The binder covers a patch made mostly of loops, with a few helical residues and a little strand, on a histidine phosphatase family protein from Tsukamurella. The patch mixes charged side chains with prolines, glycines and other nonpolar residues. The binder is a helical minibinder of 92 residues.

Target sequence: MTVLALMRHGEAGMSIPDEVRPITENGRYQARRSAEWLAEQGLEPDHALVSFARRTVETFHATGLRCPMTATEELYECPGRRVLDEINGVPGDVPVLLVVAHFPGLPEAAAELDPRAELPGFSPGTVVLLDLDDGPATPGSGRLRAWFTP

Starting binder sequence: MDKEFKKKVDALRGFTMNVFVKSKKSDKYTRKKYKLIDLGLDALELFAHRPITKEERELLEAILKELDKYKDDEVVKPLMKVVRKKLESSKQ

Folding the sequences together gives this model.
């Protein structure tokens, strides 16, 4: 059974092109607060899937987490189904998996995993925890555990 | 710090996500609209606590013009009102 943490990147600046928008100092603080909250839940991610965008990579680094991470363009502005596909591509011994990515793919993925969940608005730095059933991440295979917005 | 403004933006984001998820629409038109909505919300959050520069004003005005293409949408209407209010308040 995997605990899935879906984290939206921290607050980002408005620059061009989109993929190089950096996080702000507040965005760094948000990332740190969300990582502190994960620790308060007794969770230490074993691996992180991170969108290749500067803001998502910078968010992961600002968390201070030391787990291995994979940066991929497949998570950049992708639909929720793509998020599930990337999760399912992870080898099957990761007890706590972190995904750092974007709106709207993250809430789409969460809603597919737990269609009855009442989800937060996914403002920057928000992290959502789901308990995944054994086997592939498919529609209905998760249960919302908790969430935090920094 | 304008806590009332931030509360308003937070409420819009929650409303936006709720409408988006409940619609169960994922076609390219809907996704493009919601990416624009999200850009507007991000800009409002980023600018919530300070006077905006001329360049930031121009960005908000450009966002407002693009949002106008969807002006009858239930999420876009209240978002446009808040963007206009921010632009008006920048005359401080």
């Amino acid at each position: 059974m995997t605990v899935l943490a879906l984290m939206r990147h921290g607050e980002a600046g408005m620059s061009i092109p989109d993929e190089v928008r950096p996080i702000t100092e507040n965005g760094r603080y948000q990332a740190r607060r969300s990582a502190e909250w994960l620790a308060e839940q007794g969770l230490e991610p074993d691996h992180a899937l991170v969108s290749f965008a500067r803001r998502t990579v910078e968010t992961f680094h600002a968390t201070g987490l030391r787990c291995p991470m994979t940066a991929t363009e497949e998570l950049y502005e992708c639909p929720g189904r793509r998020v599930l596909d990337e999760i399912n591509g992870v080898p099957g011994d990761v007890p706590v998996l972190l995904v750092v990515a974007h709106f709207p793919g993250l809430p789409e993925a969460a809603a597919e995993l737990d269609p009855r969940a009442e989800l937060p608005g996914f403002s920057p730095g928000t992290v959502v925890l789901l308990d995944l059933d054994d086997g592939p991440a498919t529609p209905g295979s998760g249960r919302l555990r908790a969430w935090f917005t920094p | 710090m304008d806590k009332e403004f931030k509360k308003k933006v937070d409420a819009l984001r929650g409303f936006t996500m709720n409408v988006f998820v409940k619609s169960k629409k994922s076609d390219k038109y809907t996704r493009k609209k919601y990416k624009l909505i999200d850009l507007g919300l991000d800009a409002l959050e980023l600018f919530a606590h300070r006077p905006i520069t001329k360049e930031e004003r121009e960005l908000l005005e450009a966002i407002l013009k693009e949002l106008d293409k969807y002006k009858d949408d239930e999420v876009v209407k209240p978002l446009m009102k808040v963007v206009r209010k921010k632009l008006e308040s920048s005359k401080q």

All structures and changes in binding described here are computational predictions, not measurements. Each trial alters the current lead, which at first is the starting design, and is compared with it.

## Trial 1: R13T/Y34V/D42E

What happens when R13T in the binder's first helix is combined with Y34V and D42E in its second?

Result: Predicted binding is greatly reduced, and the starting design stays the lead. In that design, R13 lies against the target's G121 and S123, Y34 grazes its F103, and D42 forms a salt bridge with its R8. The variant cannot be placed on the target with confidence. Shrinking two large side chains and lengthening an acid could each disturb the fit, so none can be singled out.

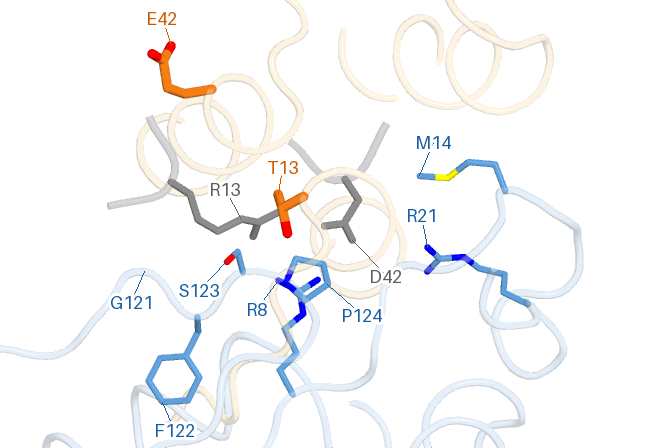
R13T and D42E overlaid on the earlier pose near target R8, R21, G121 and S123, with old side chains gray, new ones orange and target residues blue. Only one of the repeated predictions is pictured each time, with dashes for its possible hydrogen bonds; the discussion ignores those that don't recur across predictions.

## Trial 2: K35I

How does K35I, which trades a charge for a branched hydrocarbon in the second helix, affect the design?

Result: Predicted binding is essentially unchanged, and the change is not kept. The lysine forms a salt bridge with the target's E77, which isoleucine only brushes. The bridge appears dispensable, perhaps because water competes well for charges on a protein surface.

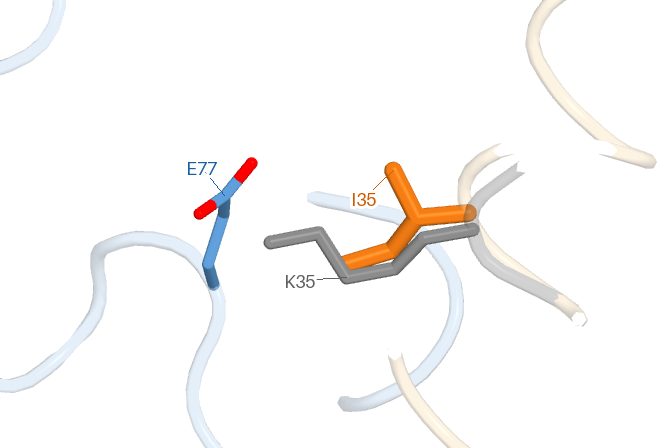
K35I beside target E77.

## Trial 3: M17I

What follows from M17I, a swap of one nonpolar side chain for another in the first helix?

Result: The predicted effect is strongly negative, so the lead keeps M17. This methionine nestles among the target's F103, P107 and G121, and with isoleucine the model finds no reliable binding arrangement. Methionine is long and flexible, while isoleucine is shorter and branches next to the backbone. The site probably needs the right shape as well as hydrophobicity.

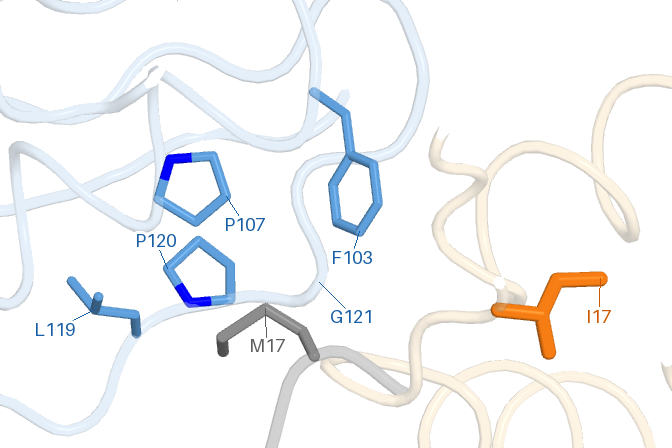
M17I overlaid on the earlier pose, with target F103, P107, L119 and G121.

## Trial 4: G14N/F20Y/K35I

How does the design fare with G14N and F20Y in the first helix alongside K35I in the second?

Result: Predicted affinity increases, and this variant becomes the current lead. Where G14 hardly reaches the target's G121, N14 hydrogen-bonds to its backbone. Y20 keeps the phenylalanine's contact with target P104 and E108, and its hydroxyl adds a hydrogen bond to E108. I35 gives up the salt bridge but rests against target E77 and P104. The binder's V21 and R31 also gain contact with target P107 and P104, respectively.

Since K35I alone is neutral, the new hydrogen bonds are plausible contributors, though neither is tested separately.

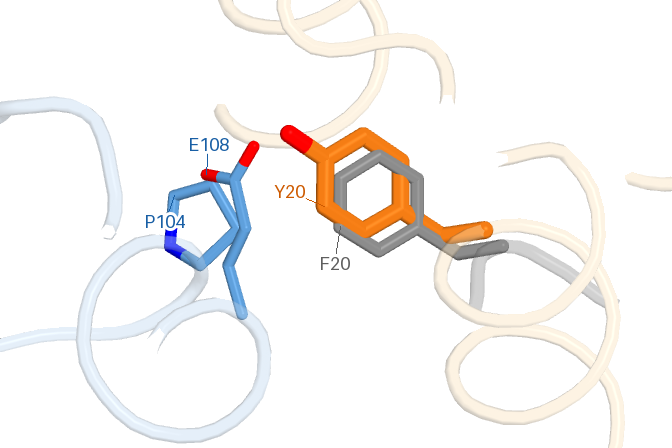
F20Y with target P104 and E108.

## Trial 5: Y20D/A43E/E45V

What comes of pairing Y20D in the first helix with A43E and E45V in the second?

Result: The combination is predicted to impair binding severely and is dropped. In the lead, Y20 lies against the target's P104 and hydrogen-bonds to its E108, while A43 and E45 only skim target M14 and P124, respectively. The variant has no dependable modelled position. Aspartate removes the ring and would bring a negative charge near target E108, making it a likely cause, but the other changes may contribute.

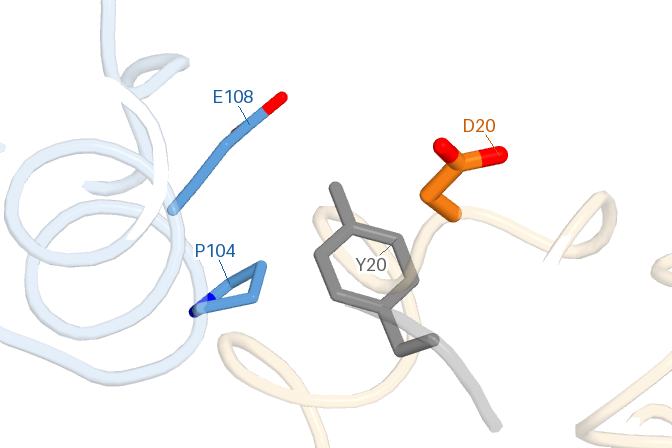
Y20D overlaid on the earlier pose, with target P104 and E108.

## Trial 6: L59V

What does L59V, a shortening of a nonpolar side chain in the third helix, do?

Result: Predicted binding is improved, and V59 is carried forward. Leucine contacts the target's M14, whereas valine meets both M14 and I16. Elsewhere, the binder's E56 comes against target M14, and its R31 gains a hydrogen bond to the target's C78 backbone and a salt bridge with target E108. Binder I35 and L39 loosen from target E77 and M14, respectively. The smaller side chain may let the third helix settle more comfortably against this loop.

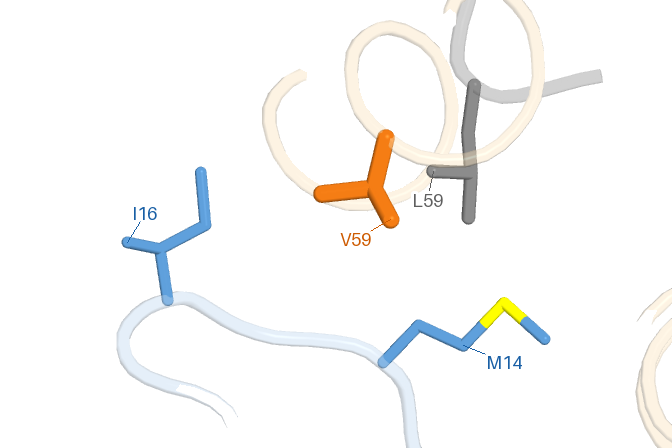
L59V with target M14 and I16.

## Trial 7: E56Q

What is the effect of E56Q, which turns an acid in the third helix into an amide?

Result: Predicted affinity decreases, so E56 stays. The glutamate lies against the target's M14 and hydrogen-bonds to its backbone, but glutamine makes no lasting target contact. Binder V59 and L60 also lose hold of target I16 and M14, respectively. The third helix seems to sit less closely, although the contacts do not show why.

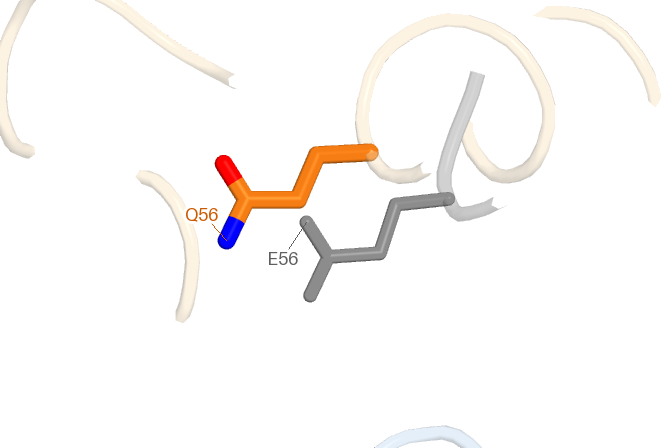
E56Q with the earlier binder overlaid on the new pose and no target residue near enough to draw.

## Trial 8: Y20F/L39K/R50H

How do Y20F in the first helix, L39K in the second and R50H in the following loop act together?

Result: The predicted effect is negative, and the lead is retained. F20 still meets the target's P104 and E108 but cannot make the hydrogen bond. K39 lies more fully against target M14 than leucine does, while H50 loses the arginine's faint contact with target G13 and T24. Binder V21 also parts from target P107. The outcome fits a useful role for the tyrosine hydroxyl without isolating it.

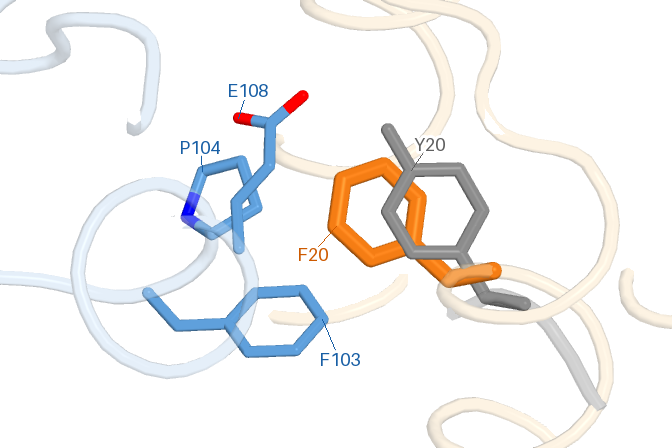
Y20F with target F103, P104 and E108.

## Trial 9: E45Q

What happens when E45Q removes a negative charge from the second helix?

Result: Predicted binding is about the same, so the lead keeps E45. Both side chains only brush the target's E11 and P124. Neutralizing an acid near another acid might be expected to relieve repulsion, but this position may be too peripheral for that to matter.

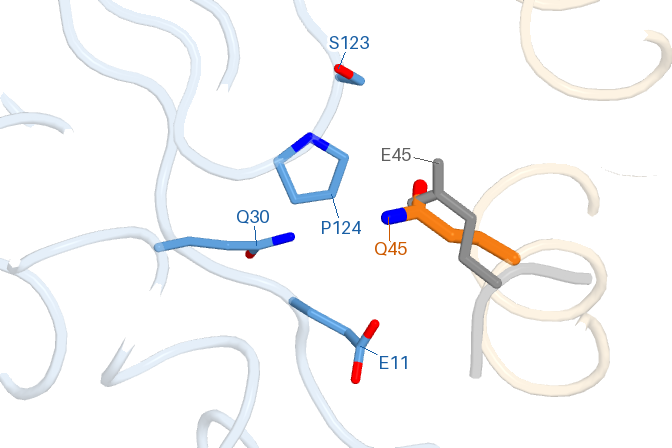
E45Q with target E11 and P124.

## Trial 10: R13K

How does the first helix respond to R13K, an exchange of one positive side chain for another?

Result: Predicted affinity decreases sharply, and the change is rejected. Arginine lies along the target's G121 and S123 despite the nearby positive charge of target R8. Lysine remains near that charge but loses both contacts, and binder R31 loses its bonds to target C78 and E108. Arginine's broad, flat end may offer a contact surface that lysine's small tip cannot.

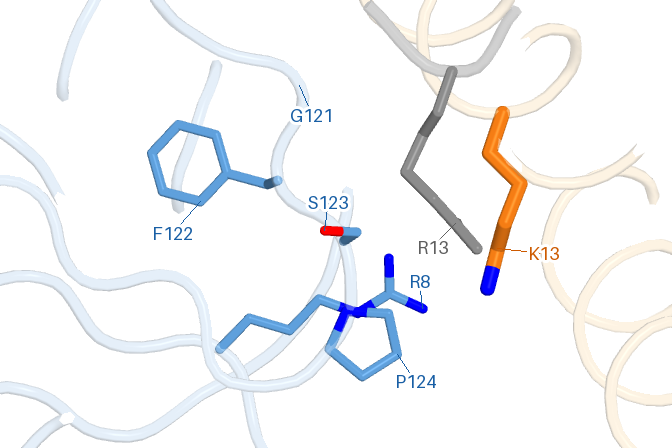
R13K with target R8, G121 and S123.

## Trial 11: L46E

What does L46E, which puts an acid in place of a leucine in the second helix, do?

Result: Predicted binding is much reduced, so L46 remains. Leucine rests against the target's E11 and G13. Glutamate gives up that fit and places its charge near target E11, probably adding repulsion to the loss of nonpolar contact. A charged target residue can still suit a nonpolar neighbor, since part of its side chain is hydrocarbon.

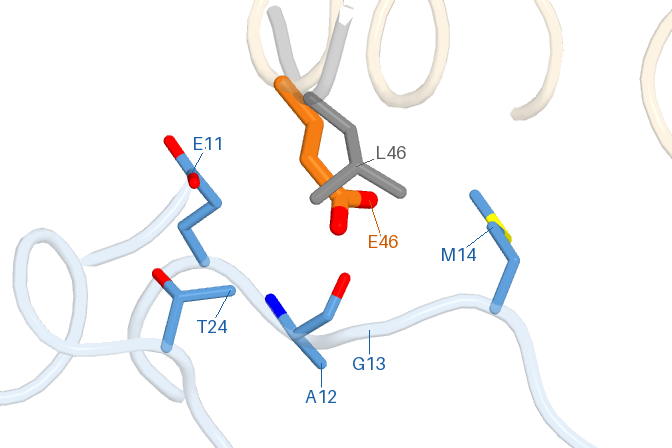
L46E with target E11, G13 and M14.

## Trial 12: R13F/H49R/E56A

What results from R13F, H49R and E56A, one change in each of three helices?

Result: The predicted effect is roughly neutral, and the lead stands. The binder shifts on the target. F13 lies against target F103, G121 and F122, without arginine's charge near target R8. R49 forms a salt bridge with target E11, replacing histidine's hydrogen bonds to E11 and N26. A56 loses the hydrogen bond to target M14 and only grazes it, and binder Y20 loses its bond to target E108.

Gains and losses may cancel. A flat ring at position 13 is tolerated, at least in this combination.

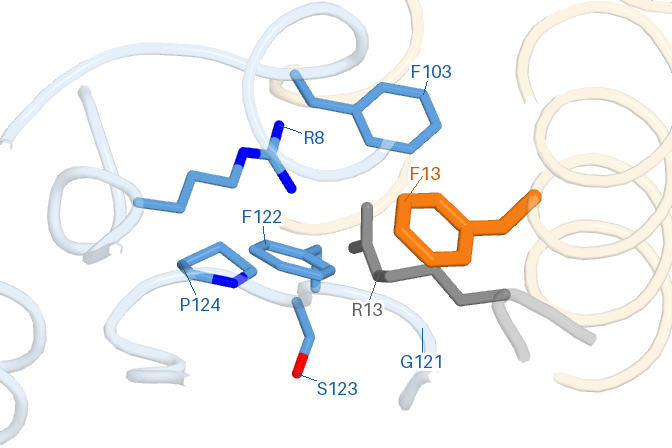
R13F with target R8, F103, G121 and F122.

## Trial 13: E56R

What follows when E56R reverses a charge in the third helix?

Result: This change is predicted to impair binding and is set aside. Arginine loses the glutamate's hold on the target's M14 and finds no stable partner. Farther away, binder M17 and V21 lose contact with target F103 and P107, respectively. The disturbance thus seems to extend beyond the changed residue.

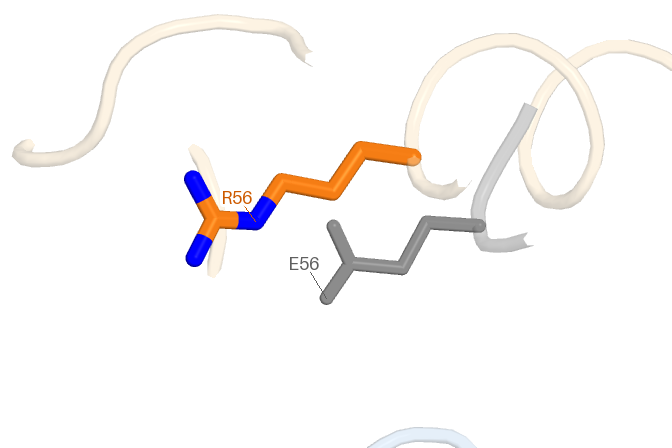
E56R with the earlier binder overlaid on the new pose and no target residue near enough to draw.

## Trial 14: D10P

How does the design fare with D10P in the first helix?

Result: Predicted affinity decreases, and D10 is retained. Neither side chain has a persistent target contact. However, binder R13 loses contact with the target's G121, and binder E56 and L60 with its M14. Proline lacks the backbone hydrogen that helical bonding requires, so it may distort the helix that presents R13.

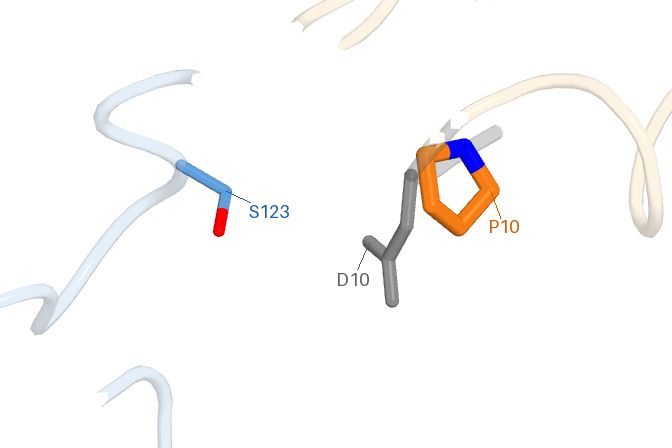
D10P near target S123.

## Trial 15: E56M

What is the effect of E56M, which puts a flexible nonpolar side chain in the third helix?

Result: Predicted binding is essentially unchanged, so the lead keeps E56. Like glutamine and arginine, methionine fails to maintain contact with the target's M14. Losing that contact therefore cannot alone explain their poorer outcomes. Here binder R50 gains a salt bridge with target E11, which might compensate, but the contacts do not settle the difference.

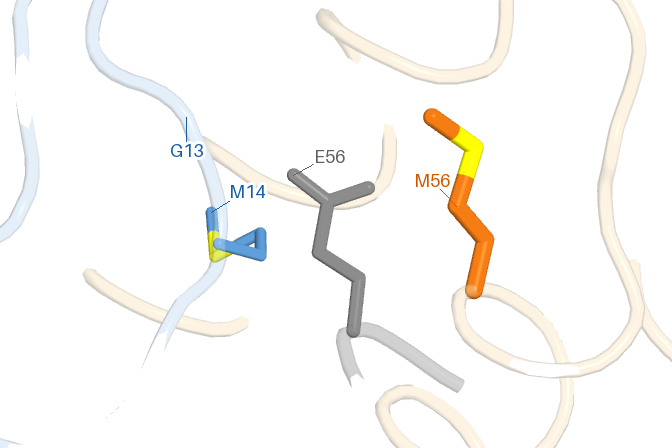
E56M near target G13 and M14.

## Trial 16: Y34S

What happens when Y34S replaces a ring in the second helix with a small polar side chain?

Result: The predicted effect is strongly negative, and Y34 stays. Tyrosine only lightly touches the target's F103, and serine similarly skims F103 and P104, so the contacts do not account for so large a loss. The ring may fill space at the interface or support the binder's own fold.

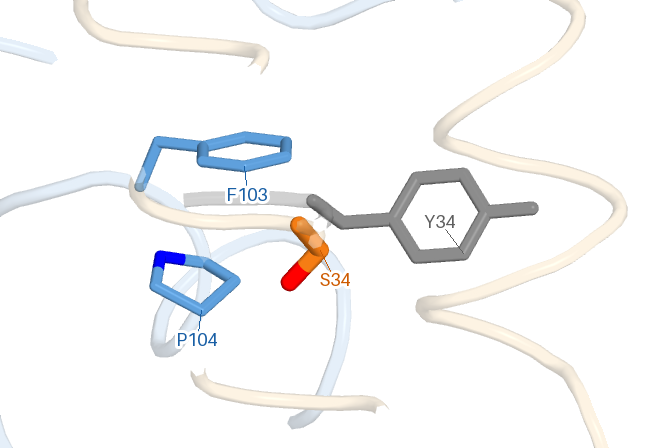
Y34S with target F103 and P104.

## Trial 17: K6L

What does K6L, early in the first helix, do to the design?

Result: Predicted binding is improved, and this variant becomes the current lead. Neither lysine nor leucine keeps contact with the target, so the contacts offer no explanation. Leucine favors helices and might steady the binder, but that is conjecture.

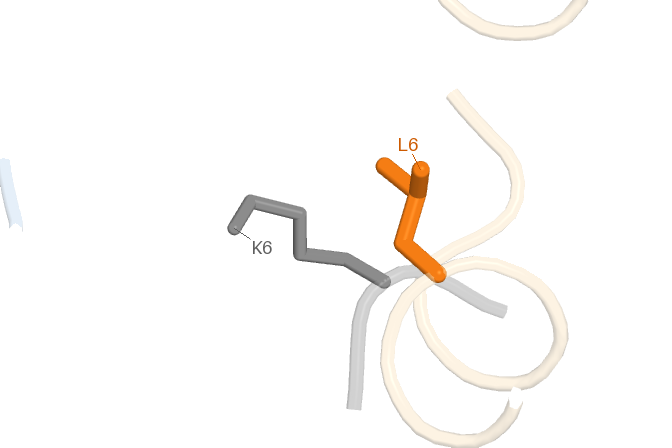
K6L, with no target residue near enough to draw.

## What this target wants

The best design overall carries K6L/G14N/F20Y/K35I/L59V, and its predicted binding is far better than that of the starting design, with a confidently modelled interface.

Final binder sequence: MDKEFLKKVDALRNFTMNVYVKSKKSDKYTRKKYILIDLGLDALELFAHRPITKEEREVLEAILKELDKYKDDEVVKPLMKVVRKKLESSKQ

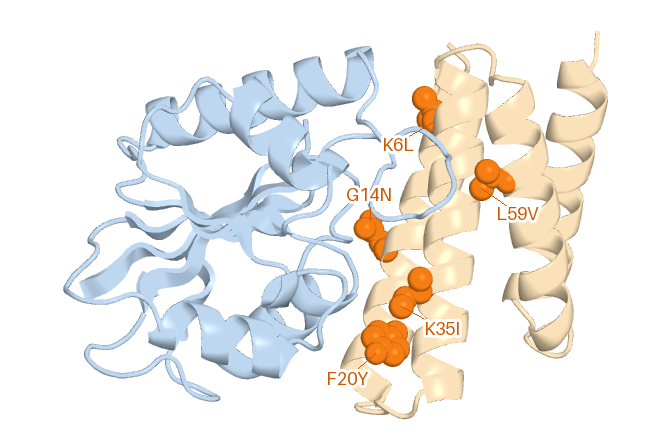
The whole final complex, with the target pale blue, the binder pale orange and side chains that differ from the start as orange spheres.

Around the target's F103, P104 and P107, the predictions favor large, well-fitted side chains: a flexible methionine at binder position 17 and aromatic rings at 20 and 34. Binder Y20 and N14 add hydrogen bonds to target E108 and the G121 backbone, though their benefit is seen only in combination. Position 13 appears to want a broad, flat side chain, either arginine or possibly phenylalanine.

Along the target loop from E11 to I16, the predictions favor nonpolar contact from leucine at binder position 46 and a compact valine at 59. Glutamate suits position 56, with methionine about equal. Away from the interface, leucine is favored over lysine at 6.

The final model also holds salt bridges from binder D38 and D42 to target R8, from D42 to target R21, and from binder R31 to target E108, while binder H49 hydrogen-bonds to target E11 and N26. None of these binder residues is changed alone, so their individual value is uncertain. The charges at binder positions 35 and 45 appear dispensable.

The predictions argue against isoleucine at binder position 17, serine at 34, lysine at 13, glutamine or arginine at 56, and proline at 10. They also disfavor an acid at 46, and probably at 20, where it would face one of the target's glutamates.